Scientist: A loop tryptophan stands out at this site on the target, a metagenomic protein containing a mannose-6-phosphate isomerase type II C-terminal domain. The binder is a nanobody, numbered sequentially rather than by an antibody scheme.

Target: MKIVNKPWGYEKWLHEGKYVLKEIFIKKGFKTSLQYHKKKTETNYIIRGKAKLQWSIVGYEIKKKGDYFHVNPNEAHRVEALTDLLMIEASTPEVDDIVRLEDDYDRGNGRIDSEHEEDNK

Starting nanobody: QVQLQESGGGLVQAGGSLRLSCAASGSTSGLYQLGWYRQAPGKLRELVAAIYDNGTIRYADSVKGRFTISRDNAKNTVYLQMNSLKAEDTAVYYCNALLVIDDKLYAYWGQGTQVTVSS

In silico complex, binder last:
Amino acid sequence: MKIVNKPWGYEKWLHEGKYVLKEIFIKKGFKTSLQYHKKKTETNYIIRGKAKLQWSIVGYEIKKKGDYFHVNPNEAHRVEALTDLLMIEASTPEVDDIVRLEDDYDRGNGRIDSEHEEDNK
Amino acid sequence: QVQLQESGGGLVQAGGSLRLSCAASGSTSGLYQLGWYRQAPGKLRELVAAIYDNGTIRYADSVKGRFTISRDNAKNTVYLQMNSLKAEDTAVYYCNALLVIDDKLYAYWGQGTQVTVSS
């Protein structure tokens, strides 16, 4: 079992093969980048806590214990932990296919200032 | 620079249909997403439907099965067919284009078109 520590929490890789299964923990108040995958598809199931789920630069859905969400390839998404958040992610096994987008939510027209997207492979 | 022009809003009875159109013009190199968003009074703007550059489509749960997004790639025009309209669909609908250039995201918005669903 591989554990990957992150500034926002951790990922436990429970299985890696024809599919990937991860346990993901995100500390309250932290969020992922707005990001998409070129080929990977994933389903996330909320074990405990509450999340804001964004599919775009504005708007959000609330996800809580027992809820799930499915991400198709190319769909930008961001998860923000409103409480300590624990979820299970099942996905296809594609690696190194993530594109991280930087944005400031609800900026209006033109370039979205995105100077902080530096630290991922 | 992308310019967006929306049309097709108006007043419609519950259960009725409307078709919104949005033409994107100007420099569309790097076009990643065309989509429709809406904002009802006192609420945050939310995604209604989006079509991505690879053809993937996403709908808000509240509109699945009733709304259909499509695009005419030759015209960079996106459409929203809205069927079985409900009072809760009343909102200003905004067209949006997202571009990705050098891994940076650029967003362009239309001015919005009012959709009002009467009971």

What surrounds that tryptophan?

Colleague: The target's Trp55 begins a stretch running through Ser56, Ile57 and Val58. The site also includes loops carrying Asn74 to Ala76, and Leu101 and Glu102. All structures and binding effects here are computed, not measured. Each variant is compared with the reference, the best design so far.

Scientist: What happens with Tyr32 to Ala in CDR1, together with Ile57 to Leu in CDR2?

Colleague: Predicted affinity falls. The binder's Tyr32 lies against the target's Tyr36 and Ala76 and hydrogen-bonds to the backbone of Asn74 and Ala76, while the binder's Ile57 only grazes Glu75. Losing the ring and hydroxyl may be the cause, but the replacements come together and the variant cannot be placed reliably.

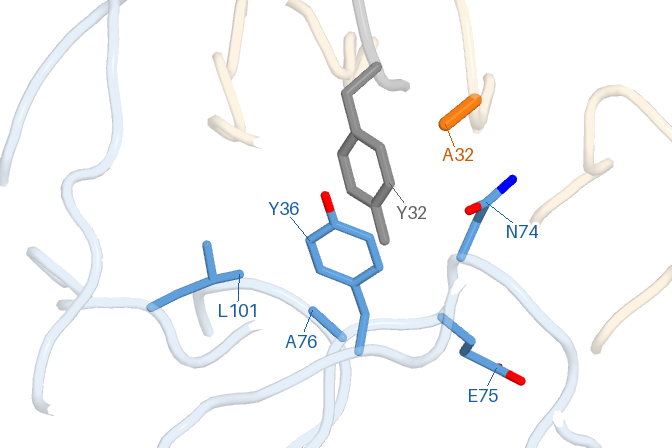
Tyr32 to Ala near target Tyr36, Asn74 and Ala76, with the old side chain gray, the new one orange and target residues blue. Here and below, any dashes link polar atoms that lie close in one sampled model; only those that persist from model to model count as bonds in the text.

Scientist: And Arg58 to Val, in CDR2?

Colleague: It is predicted to weaken binding greatly. Arg58 rests on the target's Trp55, hydrogen-bonds to the His70 backbone and forms a salt bridge with Glu75. Valine has neither the reach nor the charge for that, and no dependable pose emerges.

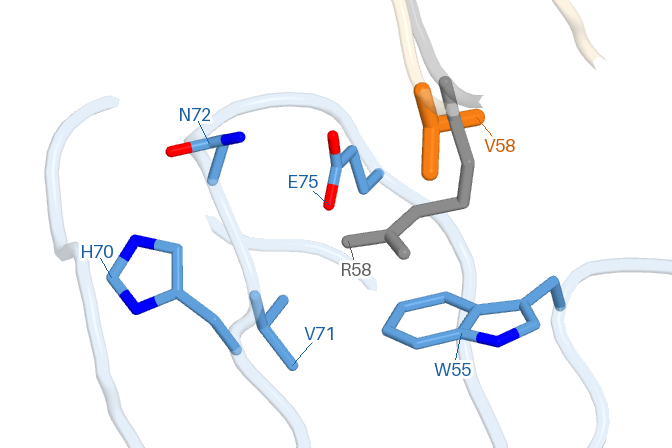
Arg58 to Val, with target Trp55, His70 and Glu75.

Scientist: What about the binder's Ile57 to Tyr with Arg58 to Met?

Colleague: This is expected to be a weaker binder. Its placement is uncertain. Methionine is long but cannot make arginine's salt bridge, a plausible cost, though the tyrosine's share cannot be separated.

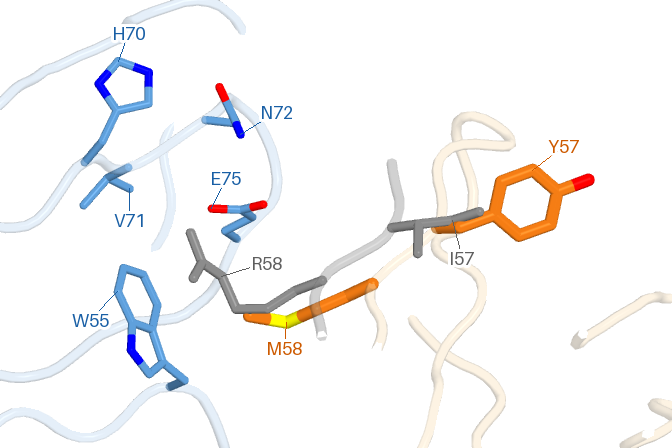
Ile57 to Tyr and Arg58 to Met, with target Trp55, His70 and Glu75.

Scientist: Arg58 to Ile?

Colleague: Predicted affinity falls sharply, with no trustworthy pose. Isoleucine offers a hydrophobic surface, but nothing to pair with the target's Glu75 or His70 backbone.

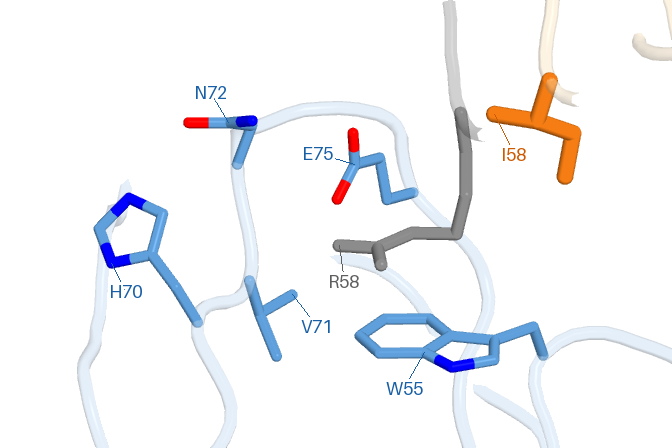
Arg58 to Ile beside target Trp55, His70 and Glu75.

Scientist: How does Tyr32 to Met fare with Gln33 to Asp, both in CDR1?

Colleague: The pair is computed to be unfavorable. Methionine lacks tyrosine's hydroxyl, and aspartate adds charge where Gln33 just brushes the target's Trp55 and Ser56. Either could matter, and the pose is unresolved.

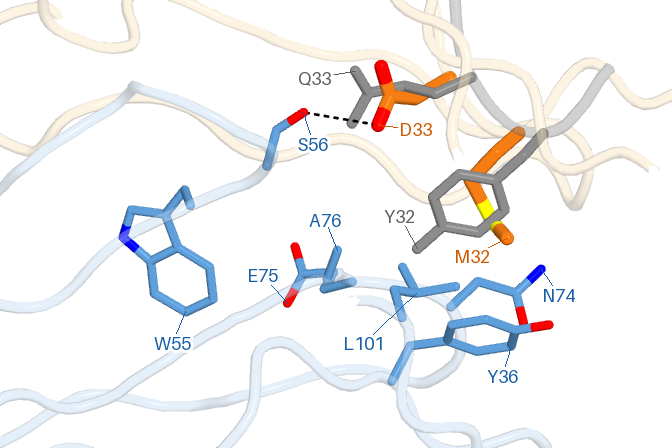
Tyr32 to Met and Gln33 to Asp, with target Tyr36, Trp55, Ser56 and Ala76.

Scientist: Tyr108 to Phe, in CDR3?

Colleague: Predicted affinity is essentially unchanged. Neither side chain keeps a lasting contact with the target, so the hydroxyl seems dispensable. The starting design remains the reference.

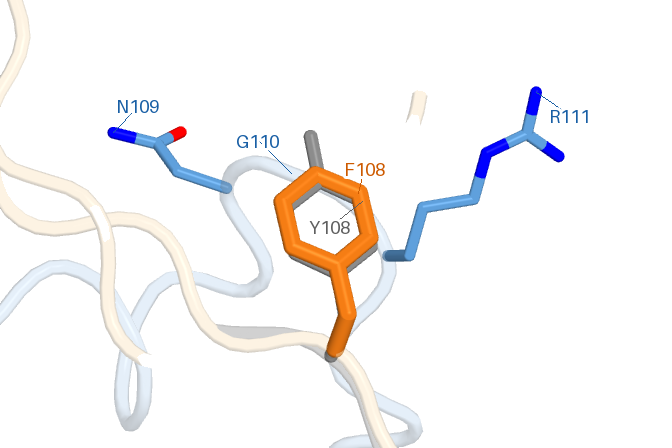
Tyr108 to Phe, with target Asn109, Gly110 and Arg111.

Scientist: And Leu105 to Met in the same loop?

Colleague: That is predicted to strengthen binding, and it becomes the reference. Leucine only skims the target's Leu34, Ile57, Leu101 and Glu102, whereas methionine settles against Leu34, Ser56 and Ile57. Its flexible, unbranched chain probably fits this largely hydrophobic patch better.

The pose also shifts, and the binder's Asp103 gains a backbone-to-backbone hydrogen bond with Glu102. Meanwhile, the binder's Tyr32, Tyr37 and Arg45 lose their packing with Tyr36, Ser56 and Val58, respectively.

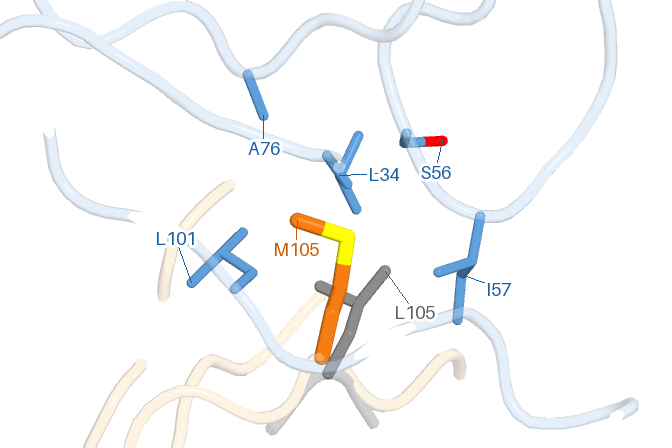
Leu105 to Met near target Leu34, Ser56 and Ile57, with the old binder laid onto the new pose.

Scientist: What does Tyr52 to Asp do in CDR2?

Colleague: The variant is expected to be a much weaker binder. Tyr52 lies against the target's Glu75. Aspartate removes that ring and could bring like charges together, though no reliable pose confirms this.

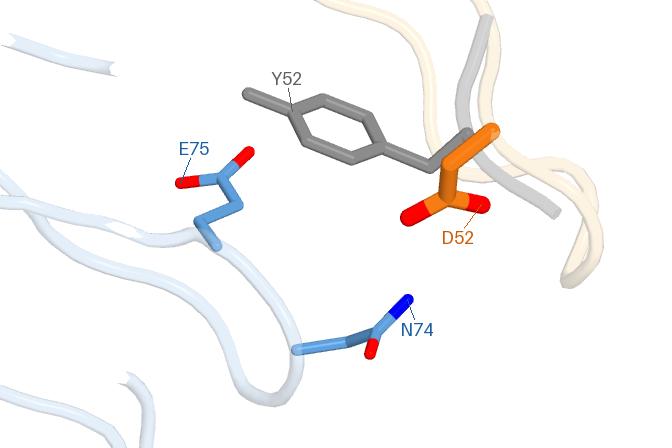
Tyr52 to Asp near target Asn74 and Glu75, with the variant laid onto the earlier pose.

Scientist: Lys104 to Phe, in CDR3?

Colleague: It is computed to be strongly unfavorable. Lysine leans on the target's Glu102, while phenylalanine finds no stable partner. The pose shifts, and although the binder's Tyr37 regains Ser56, Met105 loses Ser56 and Ile57. A flexible, positive side chain apparently suits this acidic neighbor better.

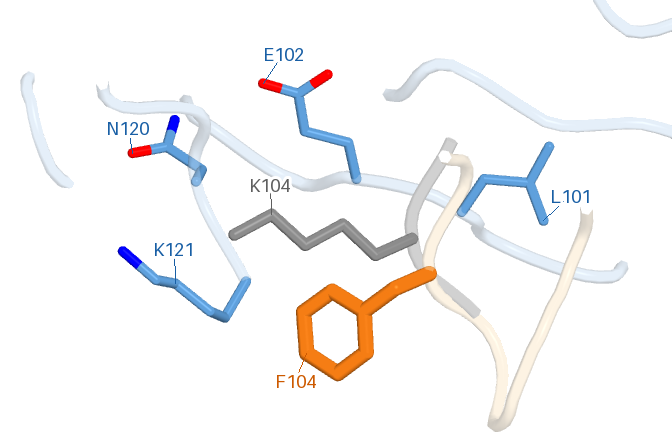
Lys104 to Phe, with target Leu101 and Glu102.

Scientist: How about Arg58 to Phe?

Colleague: Predicted affinity falls steeply. A ring could in principle stack on the target's Trp55, but it cannot reproduce the polar bonds to His70 and Glu75. The variant finds no convincing placement.

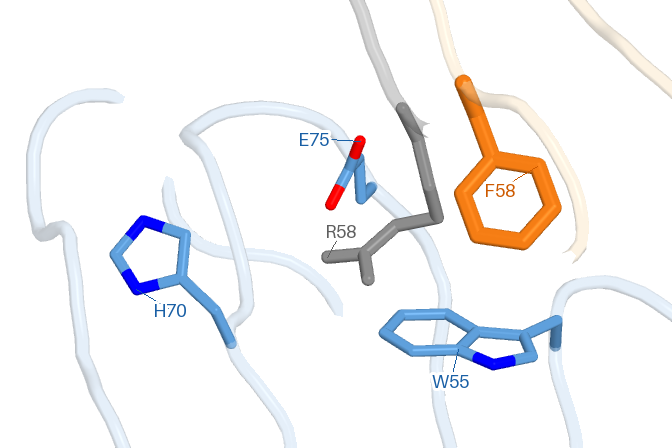
Arg58 to Phe among target Trp55, His70 and Glu75.

Scientist: And Arg58 to Met on its own?

Colleague: It is predicted to weaken binding greatly, again leaving the pose uncertain. Length alone seems insufficient without arginine's charged, hydrogen-bonding tip.

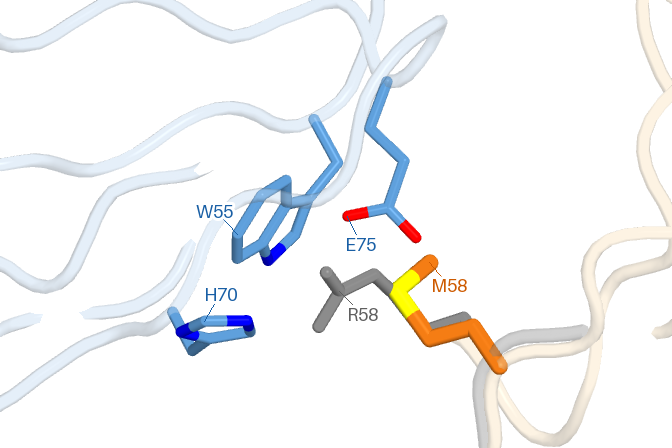
Arg58 to Met near target Trp55, His70 and Glu75, with the variant laid onto the earlier pose.

Scientist: What comes of Asn54 to Arg in CDR2 with Ala107 to Thr in CDR3?

Colleague: Together they are computed to be highly unfavorable. Asn54 sits against the target's Asn74, which arginine hardly reaches. Threonine keeps alanine's contact with the target's Ile57 and adds Ile112. In the shifted pose, the binder's Tyr108 and Trp109 engage the target's Asn109, but Lys104 loses Glu102 and Met105 loses Ser56. The new contacts apparently fail to compensate, and neither replacement can be singled out.

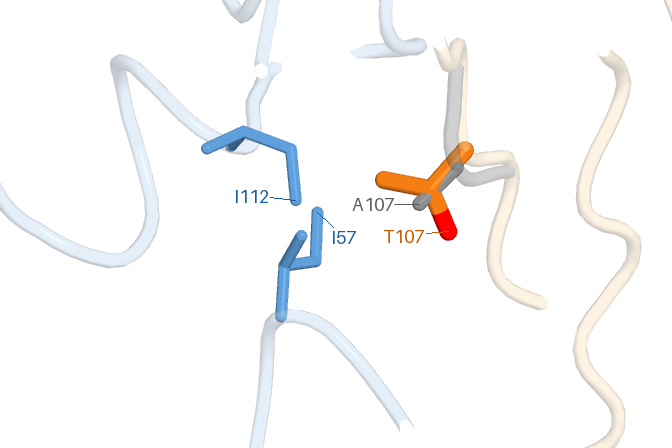
Ala107 to Thr near target Ile57 and Ile112, with the old binder laid onto the new pose.

Scientist: Asp103 to Lys, in CDR3?

Colleague: Predicted affinity rises, and Lys103 joins Met105 in the reference. The backbone hydrogen bond to the target's Glu102 persists, so the contacts do not explain the gain. Reversing the charge may suit a loop bearing Glu102 and Asp104, but no salt bridge appears.

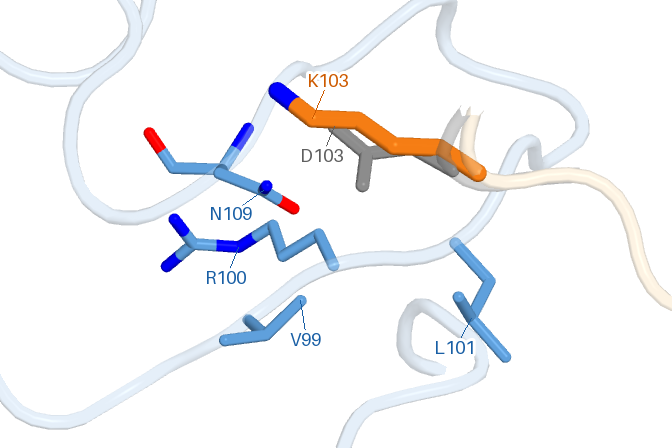
Asp103 to Lys, with target Val99, Arg100 and Leu101.

Scientist: What about Arg58 to Ser?

Colleague: This variant is expected to be a far weaker binder. Serine loses the target's Trp55 and His70 and scarcely meets Glu75, so it is presumably too short, despite being polar. As the pose shifts, the binder's Tyr32, Leu98 and Val100 gain packing with Tyr36, Ile57 and Leu101, respectively. However, its Leu44 leaves Tyr60, and Asp53 loses its hydrogen bond to Asn74.

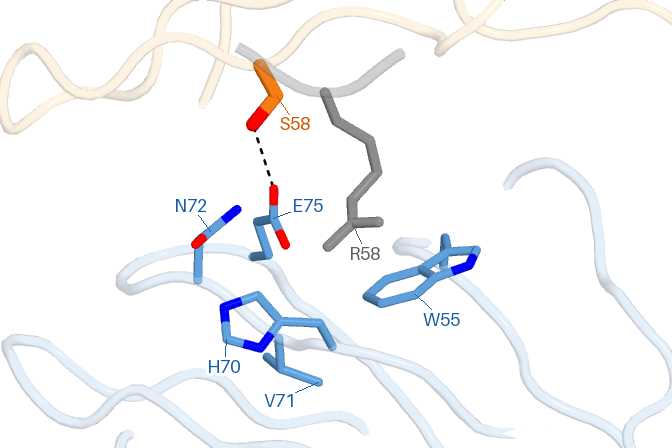
Arg58 to Ser, with target Trp55, His70 and Glu75.

Scientist: And Asp53 to Asn in CDR2 with Val100 to Ile in CDR3?

Colleague: The combination is computed to be favorable, and both replacements enter the reference. Asparagine preserves the hydrogen bond to the target's Asn74 while shedding a negative charge. The larger isoleucine nestles against Leu101, which valine only grazes in the preceding reference. Either or both could supply the gain.

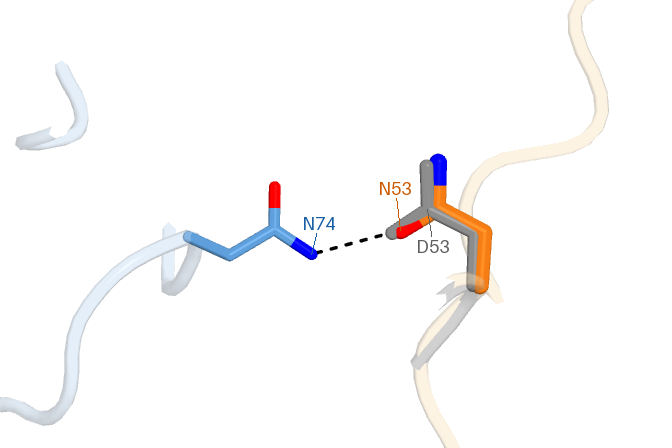
Asp53 to Asn beside target Asn74, with the old binder laid onto the new pose.

Scientist: Gln33 to Arg, in CDR1?

Colleague: It is predicted to weaken binding substantially. The nanobody adopts a different pose, yet neither side chain holds a consistent target contact, so the contacts leave the loss unexplained.

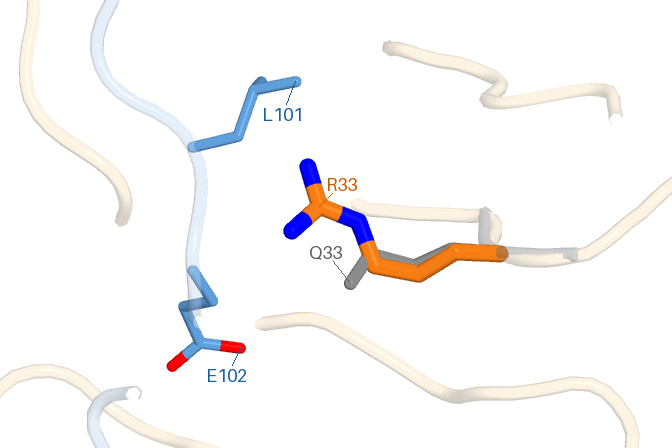
Gln33 to Arg, with target Leu101 and Glu102 and the old binder laid onto the new pose.

Scientist: Which design comes out best overall?

Colleague: The one carrying Asp53 to Asn, Val100 to Ile, Asp103 to Lys and Leu105 to Met. It is expected to be a much stronger binder than the start, and its interface is modelled with confidence.

Final nanobody: QVQLQESGGGLVQAGGSLRLSCAASGSTSGLYQLGWYRQAPGKLRELVAAIYNNGTIRYADSVKGRFTISRDNAKNTVYLQMNSLKAEDTAVYYCNALLIIDKKMYAYWGQGTQVTVSS

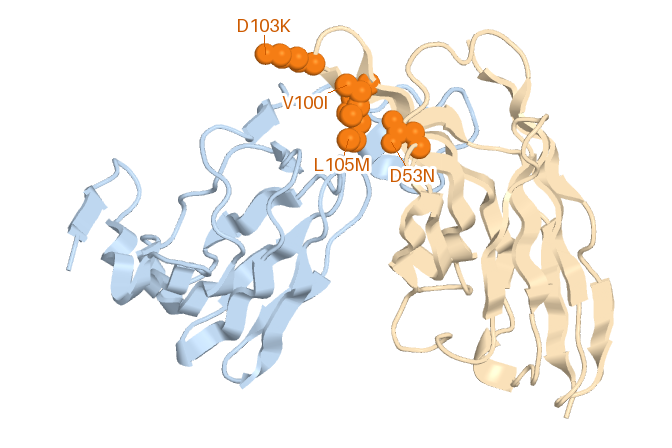
The final complex, with the target pale blue, the binder pale orange and side chains that differ from the start as orange spheres.

Scientist: So what does this target want from a binder?

Colleague: The predictions favor arginine at binder position 58, bridging the target's Trp55, His70 backbone and Glu75. Around it, they favor Tyr52 against Glu75 and small polar residues at 53 and 54 beside Asn74. Tyr32, bonded to the Asn74 and Ala76 backbone, looks worth keeping, though it is never replaced alone.

In CDR3, they favor flexible, hydrophobic Met105 on the target's Leu34, Ser56 and Ile57, and lysines at 103 and 104 by Glu102. Ile100 covers Leu101 and Ala107 meets Ile57, while the framework's Tyr37 and Trp109 rest on Val58. The predictions argue against hydrophobic or short side chains at binder position 58, aspartate at 52, phenylalanine at 104 and arginine at 33.